Substitutions in a minibinder against an MHC class I antigen

Target sequence: MNTTENRTSIARYIWRIFQHSVIPLSWGICFASVRTLSNGTEFHVQGFKMTGYVRVEYDEGSDTFTVTLTPDENQGNRKIIENVYLDNLISVIDGNVEYCENYETRVRQWLRKQAV

Starting minibinder, 68 residues: RRRRRRLRELARLLEELLEENPEIRRLFAPWVVAAVPEVRERGGDPRVLRRLRNLVEQLIEAVRRRRQ

Here is the predicted structure of the unmutated complex.
Amino acid sequence: MNTTENRTSIARYIWRIFQHSVIPLSWGICFASVRTLSNGTEFHVQGFKMTGYVRVEYDEGSDTFTVTLTPDENQGNRKIIENVYLDNLISVIDGNVEYCENYETRVRQWLRKQAV
Amino acid sequence: RRRRRRLRELARLLEELLEENPEIRRLFAPWVVAAVPEVRERGGDPRVLRRLRNLVEQLIEAVRRRRQ
Repeated sequence: MNTTENRTSIARYIWRIFQHSVIPLSWGICFASVRTLSNGTEFHVQGFKMTGYVRVEYDEGSDTFTVTLTPDENQGNRKIIENVYLDNLISVIDGNVEYCENYETRVRQWLRKQAV
Repeated sequence: RRRRRRLRELARLLEELLEENPEIRRLFAPWVVAAVPEVRERGGDPRVLRRLRNLVEQLIEAVRRRRQ
């Protein structure tokens, strides 16, 4: 069936990118928080480096994404990263939300806190 | 060794939740397809545990919200 609506929203496209990688599983995404924007998506994360909102917006003119990181109240300053490309979108978010020096050590510490 | 036991327990819980909740399985299918082999092949890797535990926690929360 041929439809006239735009077949894939930008938000759906972004989520398909995330779903093809295991990396976003480490970000602690709250799936109930996922919002569809006209040009992107926004969702809450609970990562080692940031707990707060990640907003991903597509700029059609430049064919790039803008990533806006908004920590929860009193946990840091908003950060805006422009000119993000499809092939580094996940690594840009991961580096700001989750991945840190001594990452394996940090994961082991987190696992100990989860032991009940 | 203890981490391998935890991986197996989390993998069993994941399978049980998905079997009992097929609509949730459809939503998470690409990540489930990727995560299960990772557990089998790299069962001692703490990074795999972080990803799997987060996935299981998010599935549990999704089930709770549907019941409300």

The target is listed as an MHC class I antigen from Prevotellaceae, and this sequence may be one domain of it. The site spans the helices and loops from W15 to A32, the nearby Q46 to F48, and a helical stretch from E98 to Q114. The binder meets it mainly with its second and third helices. Nothing here is measured in a lab: all structures and outcomes are computed predictions. Each design is compared with the parent sequence, the best so far, and substitutions always refer to the binder.

Q: Binder R3 lies near the like-charged target R108, P30 rests on target Q19, and P46 on target E104, V107 and R108. What is the expected binding outcome of R3->E/P30->L/P46->E?

A: Likely much impaired, with no reliable placement on the target. Any relief of repulsion at R108 may be outweighed by losing the prolines, which restrain the backbone.

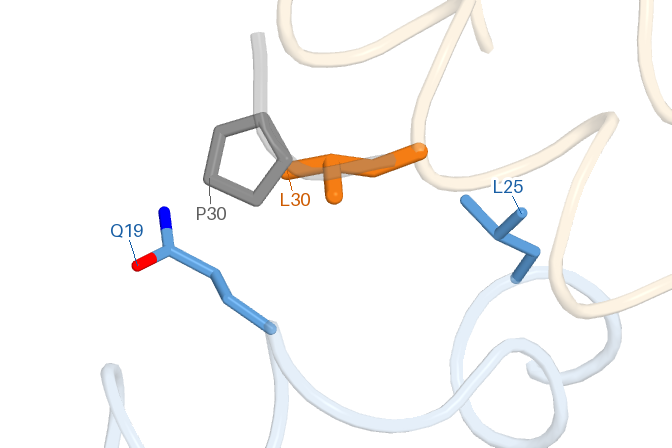
P30->L overlaid on the parent's pose near target Q19 and L25, with the old side chain gray, the new one orange and target residues blue. Each close-up shows one of several predicted models, with close polar atoms joined by dashes; the discussion ignores those that don't recur across predictions.

Q: Besides P30 on target Q19, binder R53 touches target W110 and hydrogen-bonds to Q114, while N54 bonds to the target backbone at L25 and S26. Is P30->G/R53->P/N54->R good or bad news?

A: Bad news for predicted binding, and the docking becomes uncertain. Proline within the third helix could disrupt it, though the substitutions are not separated.

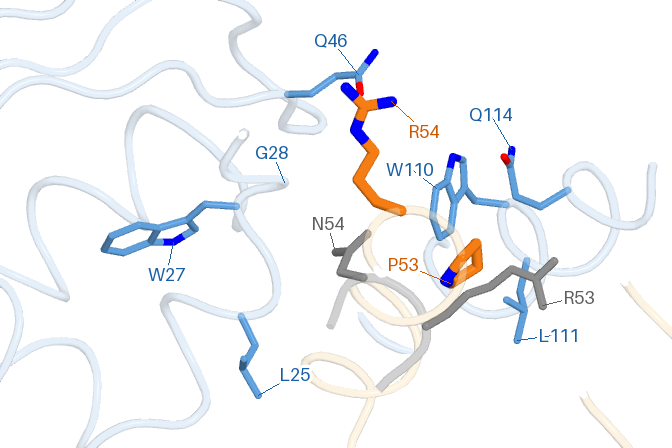
N54->R and R53->P near target L25, Q46, W110 and Q114.

Q: Binder P46 sits against target E104, V107 and R108, and R53 against W110 and Q114. What does P46->L/R53->Y do to affinity?

A: It reduces predicted affinity, leaving no dependable pose. Leucine may fit less well than the compact proline, or tyrosine may lack arginine's flexible reach.

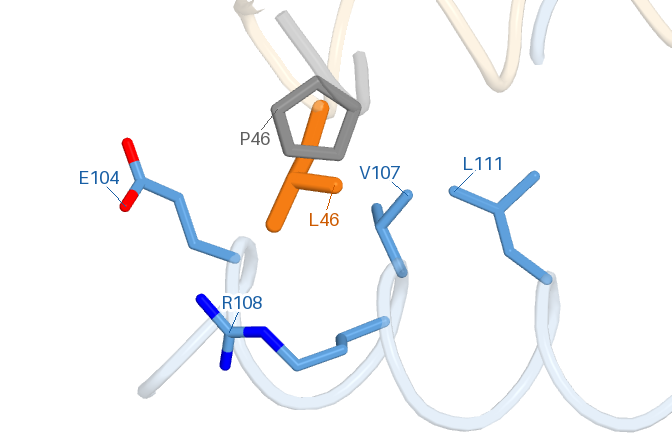
P46->L near target E104, V107, R108 and L111.

Q: Binder R47 lies against target Y103. How is R47->N expected to bind?

A: Likely far more weakly, with no settled position. Arginine's long chain and flat, charged tip suit an aromatic ring, which asparagine is probably too short to reach.

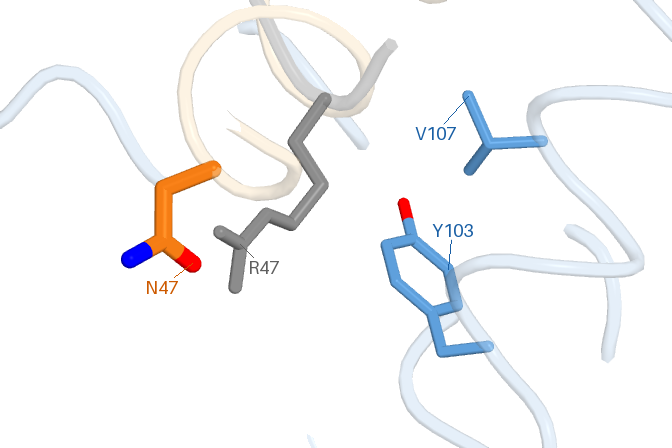
R47->N with target Y103 and V107.

Q: Binder E38 only grazes target V22. Is E38->V welcome or unwelcome?

A: Unwelcome: predicted binding falls and the pose is uncertain. So light a contact hardly explains this, although valine is shorter and less suited to a helix.

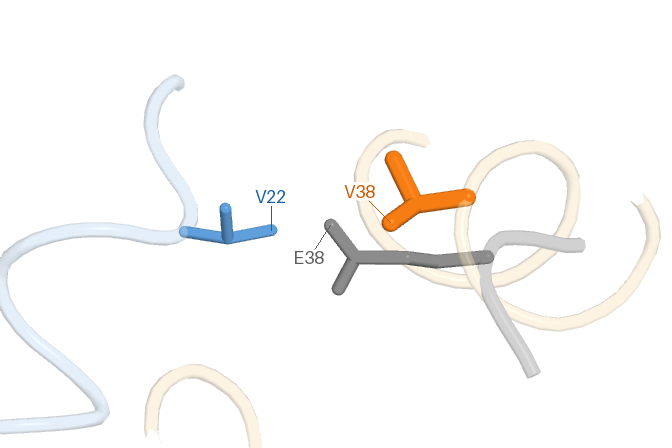
E38->V beside target V22.

Q: Binder R47 touches target Y103, while Q58 rests on target F31 and hydrogen-bonds to the backbone of I29. How does R47->L/Q58->K affect affinity?

A: It sharply reduces predicted affinity, and no convincing complex forms. Either substitution could be responsible, since each replaces a side chain in contact with the target.

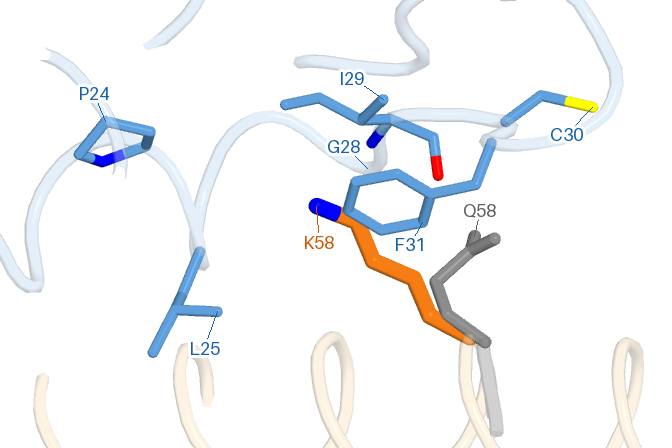
Q58->K overlaid on the parent's pose near target G28, I29 and F31.

Q: Binder N54 hydrogen-bonds to the target backbone at L25 and S26. What binding outcome is expected for N54->E?

A: Likely much impaired, without a trustworthy pose. Backbone carbonyl oxygens need a hydrogen-bond donor, and glutamate probably brings them only an unwanted negative charge.

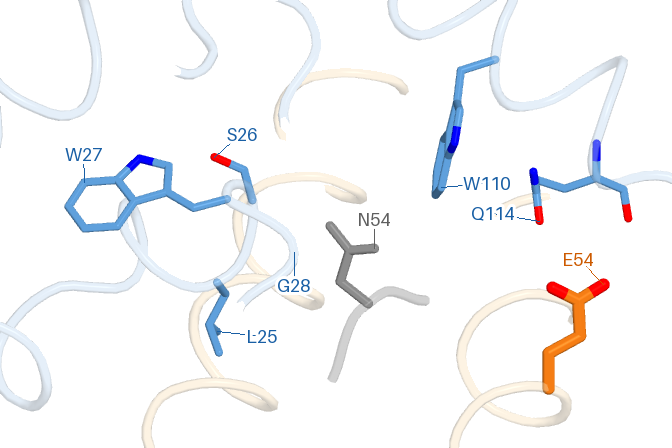
N54->E overlaid on the parent's pose near target L25, S26 and W110.

Q: Binder Q58 meets target F31 and the backbone of I29. Is Q58->K alone good or bad news?

A: Very bad news for predicted binding, and placement is again unreliable. Glutamine's neutral amide both donates and accepts hydrogen bonds, which lysine cannot copy. This could also account for the earlier paired loss, leaving the effect of R47->L unknown.

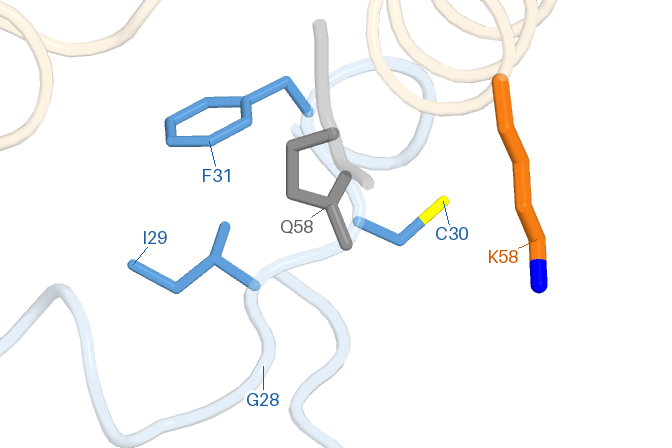
Q58->K overlaid on the parent's pose beside target G28, I29, C30 and F31.

Q: Binder A34 brushes target V22, L49 touches L111, and N54 bonds to the backbone of L25 and S26. What does A34->L/L49->E/N54->R do to affinity?

A: It greatly raises predicted affinity, and this design becomes the parent sequence. L34 reaches target H20 and S21, and E49 still touches L111. R54 lies on target W110 and bonds to the backbone of Q46. Binder L27 gains contact with target F31, while R50 loses its packing on S26 and R53 its packing on Q114.

The longer side chains at 34 and 54 plausibly fill unused space, but no substitution can take sole credit. N54->R also appeared in a losing design, where its companions may have masked a benefit.

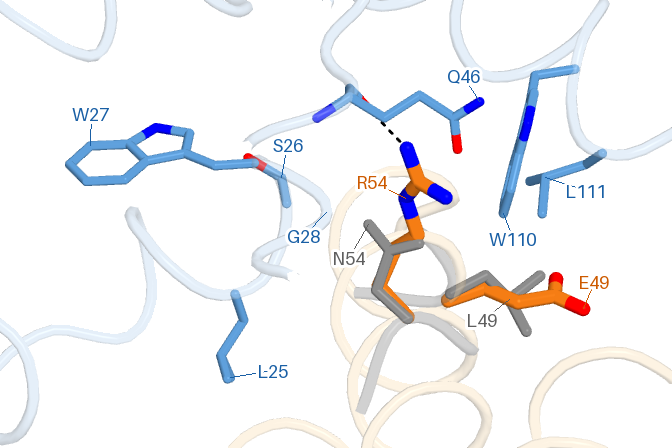
N54->R and L49->E near target S26, Q46, W110 and L111.

Q: In this parent, binder E38 rests against target V22. What is the expected binding outcome of E38->D?

A: Likely much impaired. D38 makes no lasting target contact. Since the charge is unchanged, the shorter reach or aspartate's weaker preference for helices is the probable cause.

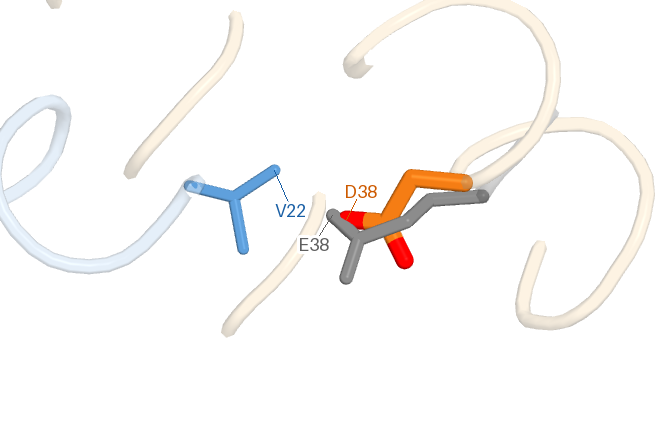
E38->D beside target V22.

Q: Starting again from binder E38 on target V22, is E38->R good or bad news?

A: Very bad news for predicted binding. R38 still touches V22, and binder L34 now does too, so contacts do not explain the loss. Together, the valine, aspartate and arginine designs suggest that both glutamate's length and its charge matter.

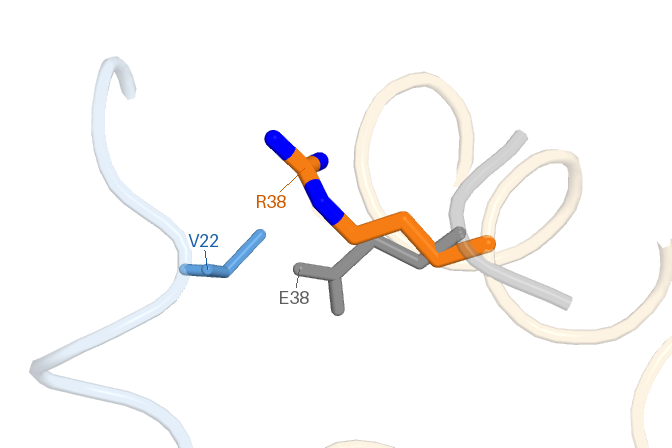
E38->R beside target V22.

Q: Binder P37, in the second helix, has no consistent target contact. How does P37->E affect affinity?

A: It raises predicted affinity and is carried into the parent sequence. E37 also stays clear of the target, but binder L34 gains target V22 and R53 regains Q114. Removing proline may let the helix settle better, an indirect benefit.

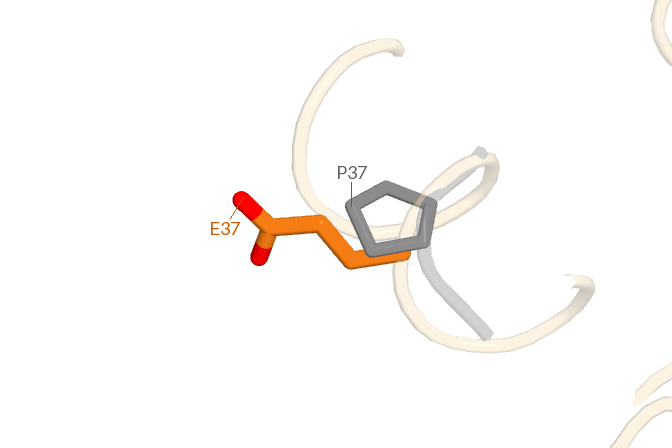
P37->E, with no target residue close enough to draw.

Q: Binder E37 is away from the target, while R54 touches target S26 and W110 and bonds to the backbone of Q46. How is E37->P/R54->A expected to bind?

A: Likely far more weakly, with no credible pose. The previous parent docked with P37, so R54->A is the main suspect: alanine can neither cover W110 nor donate a side-chain hydrogen bond.

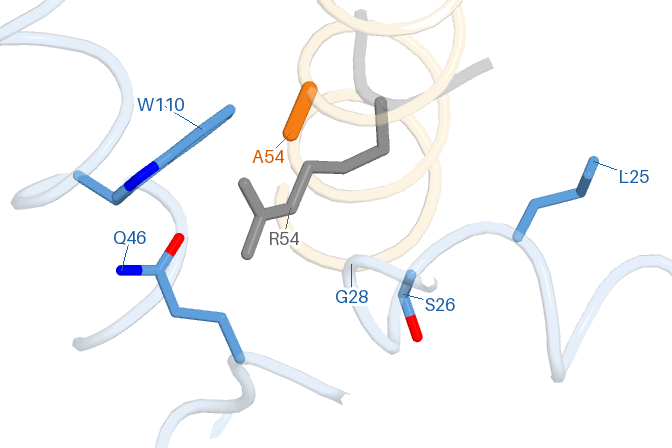
R54->A overlaid on the parent's pose near target S26, Q46 and W110.

Q: Binder L27 bonds through its backbone to target Q19, and R65 touches target A32. Is L27->E/R65->I welcome or unwelcome?

A: Welcome: predicted binding improves, and both substitutions join the parent sequence. E27 keeps the backbone bond, I65 only skims A32, and binder R54 adds a bond to the backbone of target S26. That bond may help, as may trimming the binder's large positive charge, but neither substitution is tested alone.

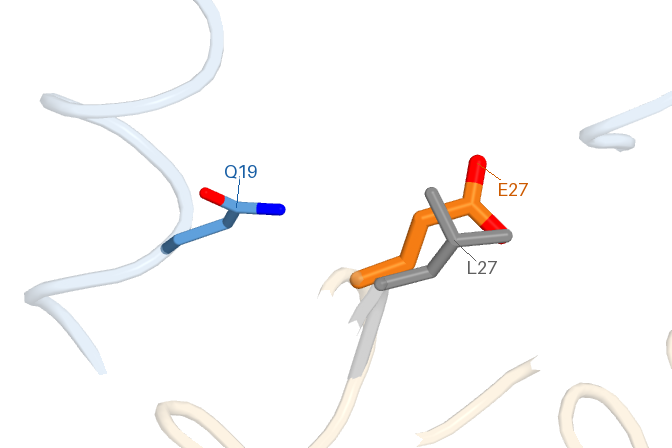
L27->E beside target Q19.

Q: Binder R47 still lies on target Y103. What does R47->N do to affinity in this parent?

A: It sharply reduces predicted affinity. N47 has no stable target contact, the binder shifts, and the bonds from E27 to target Q19 and from R54 to target S26 disappear. R47 appears to hold the wider interface in position.

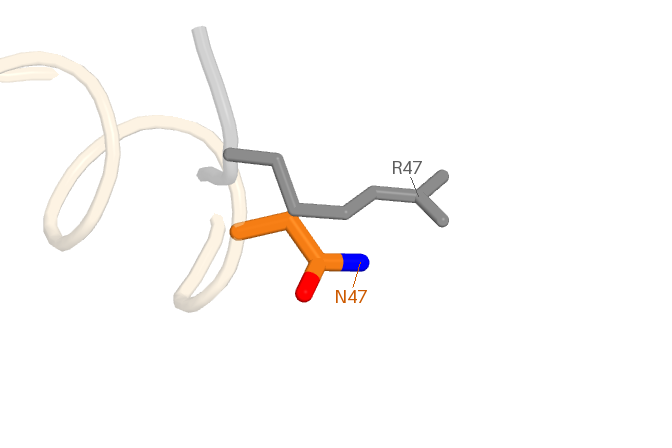
R47->N with the old binder overlaid on the new pose, and no target residue close enough to draw.

Q: Binder W31 nestles among target W15, F18, Q19, L25 and F31 and bonds to the backbone of F18 and S21. R47 touches target Y103, and E49 touches L111. What binding outcome is expected for W31->M/R47->N/E49->L?

A: Likely much impaired, with no clear docking. Methionine lacks tryptophan's broad ring and NH donor, but R47->N is damaging enough alone that the cost of the other substitutions is unknown.

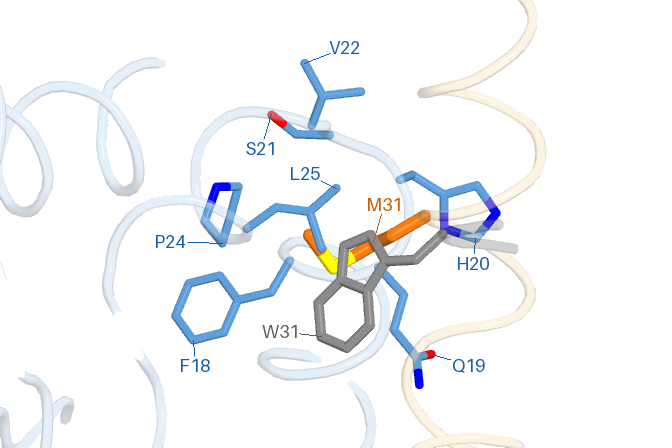
W31->M overlaid on the parent's pose among target F18, Q19, S21 and L25.

Q: Binder V33 makes no regular target contact, and R53 lies on target W110 and Q114. Is V33->E/R53->V good or bad news?

A: Bad news for predicted binding. E33 stays off the target, V53 keeps W110 but loses Q114, and binder Q58 loses its bond to target I29. New contacts from binder W31 to target P24, R54 to Q46 and Q58 to G28 do not compensate. Valine's short reach may be the cause, though V33->E could contribute.

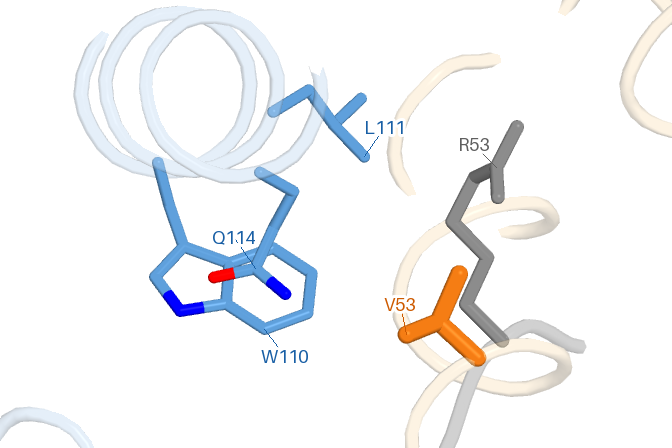
R53->V near target W110, L111 and Q114.

The best design overall carries L27->E/A34->L/P37->E/L49->E/N54->R/R65->I. It has a confidently modelled interface and is predicted to bind far better than the start.

Final sequence: RRRRRRLRELARLLEELLEENPEIRREFAPWVVLAVEEVRERGGDPRVERRLRRLVEQLIEAVRIRRQ

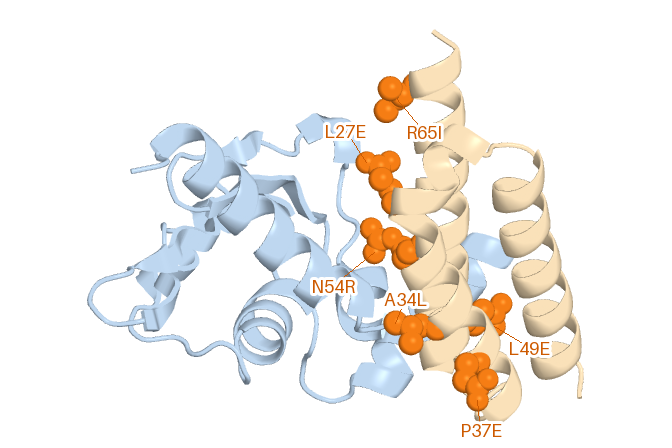
The final complex, with the target pale blue, the binder pale orange and side chains that differ from the start as orange spheres.

For this target, the predictions favor long arginines along the binder's third helix: R47 on target Y103, and R53 and R54 on W110, with R54 also bonding to the target backbone at S26 and Q46. Binder R50, which forms a salt bridge with target E98, and R51, against target V22, L25 and S26, look important but are untested. Position 58 favors glutamine's neutral amide beside target I29 and F31.

On the second helix, the best model places the large aromatic W31 in the pocket around target F18 and L25, with L34 and a full-length glutamate at 38 against target V22. Position 37 favors glutamate over proline.

The predictions argue against asparagine at 47, glutamate or alanine at 54, lysine at 58, and valine, aspartate or arginine at 38. Replacing P30, P46 or R53 also calls for caution, although those losses all come from combined substitutions.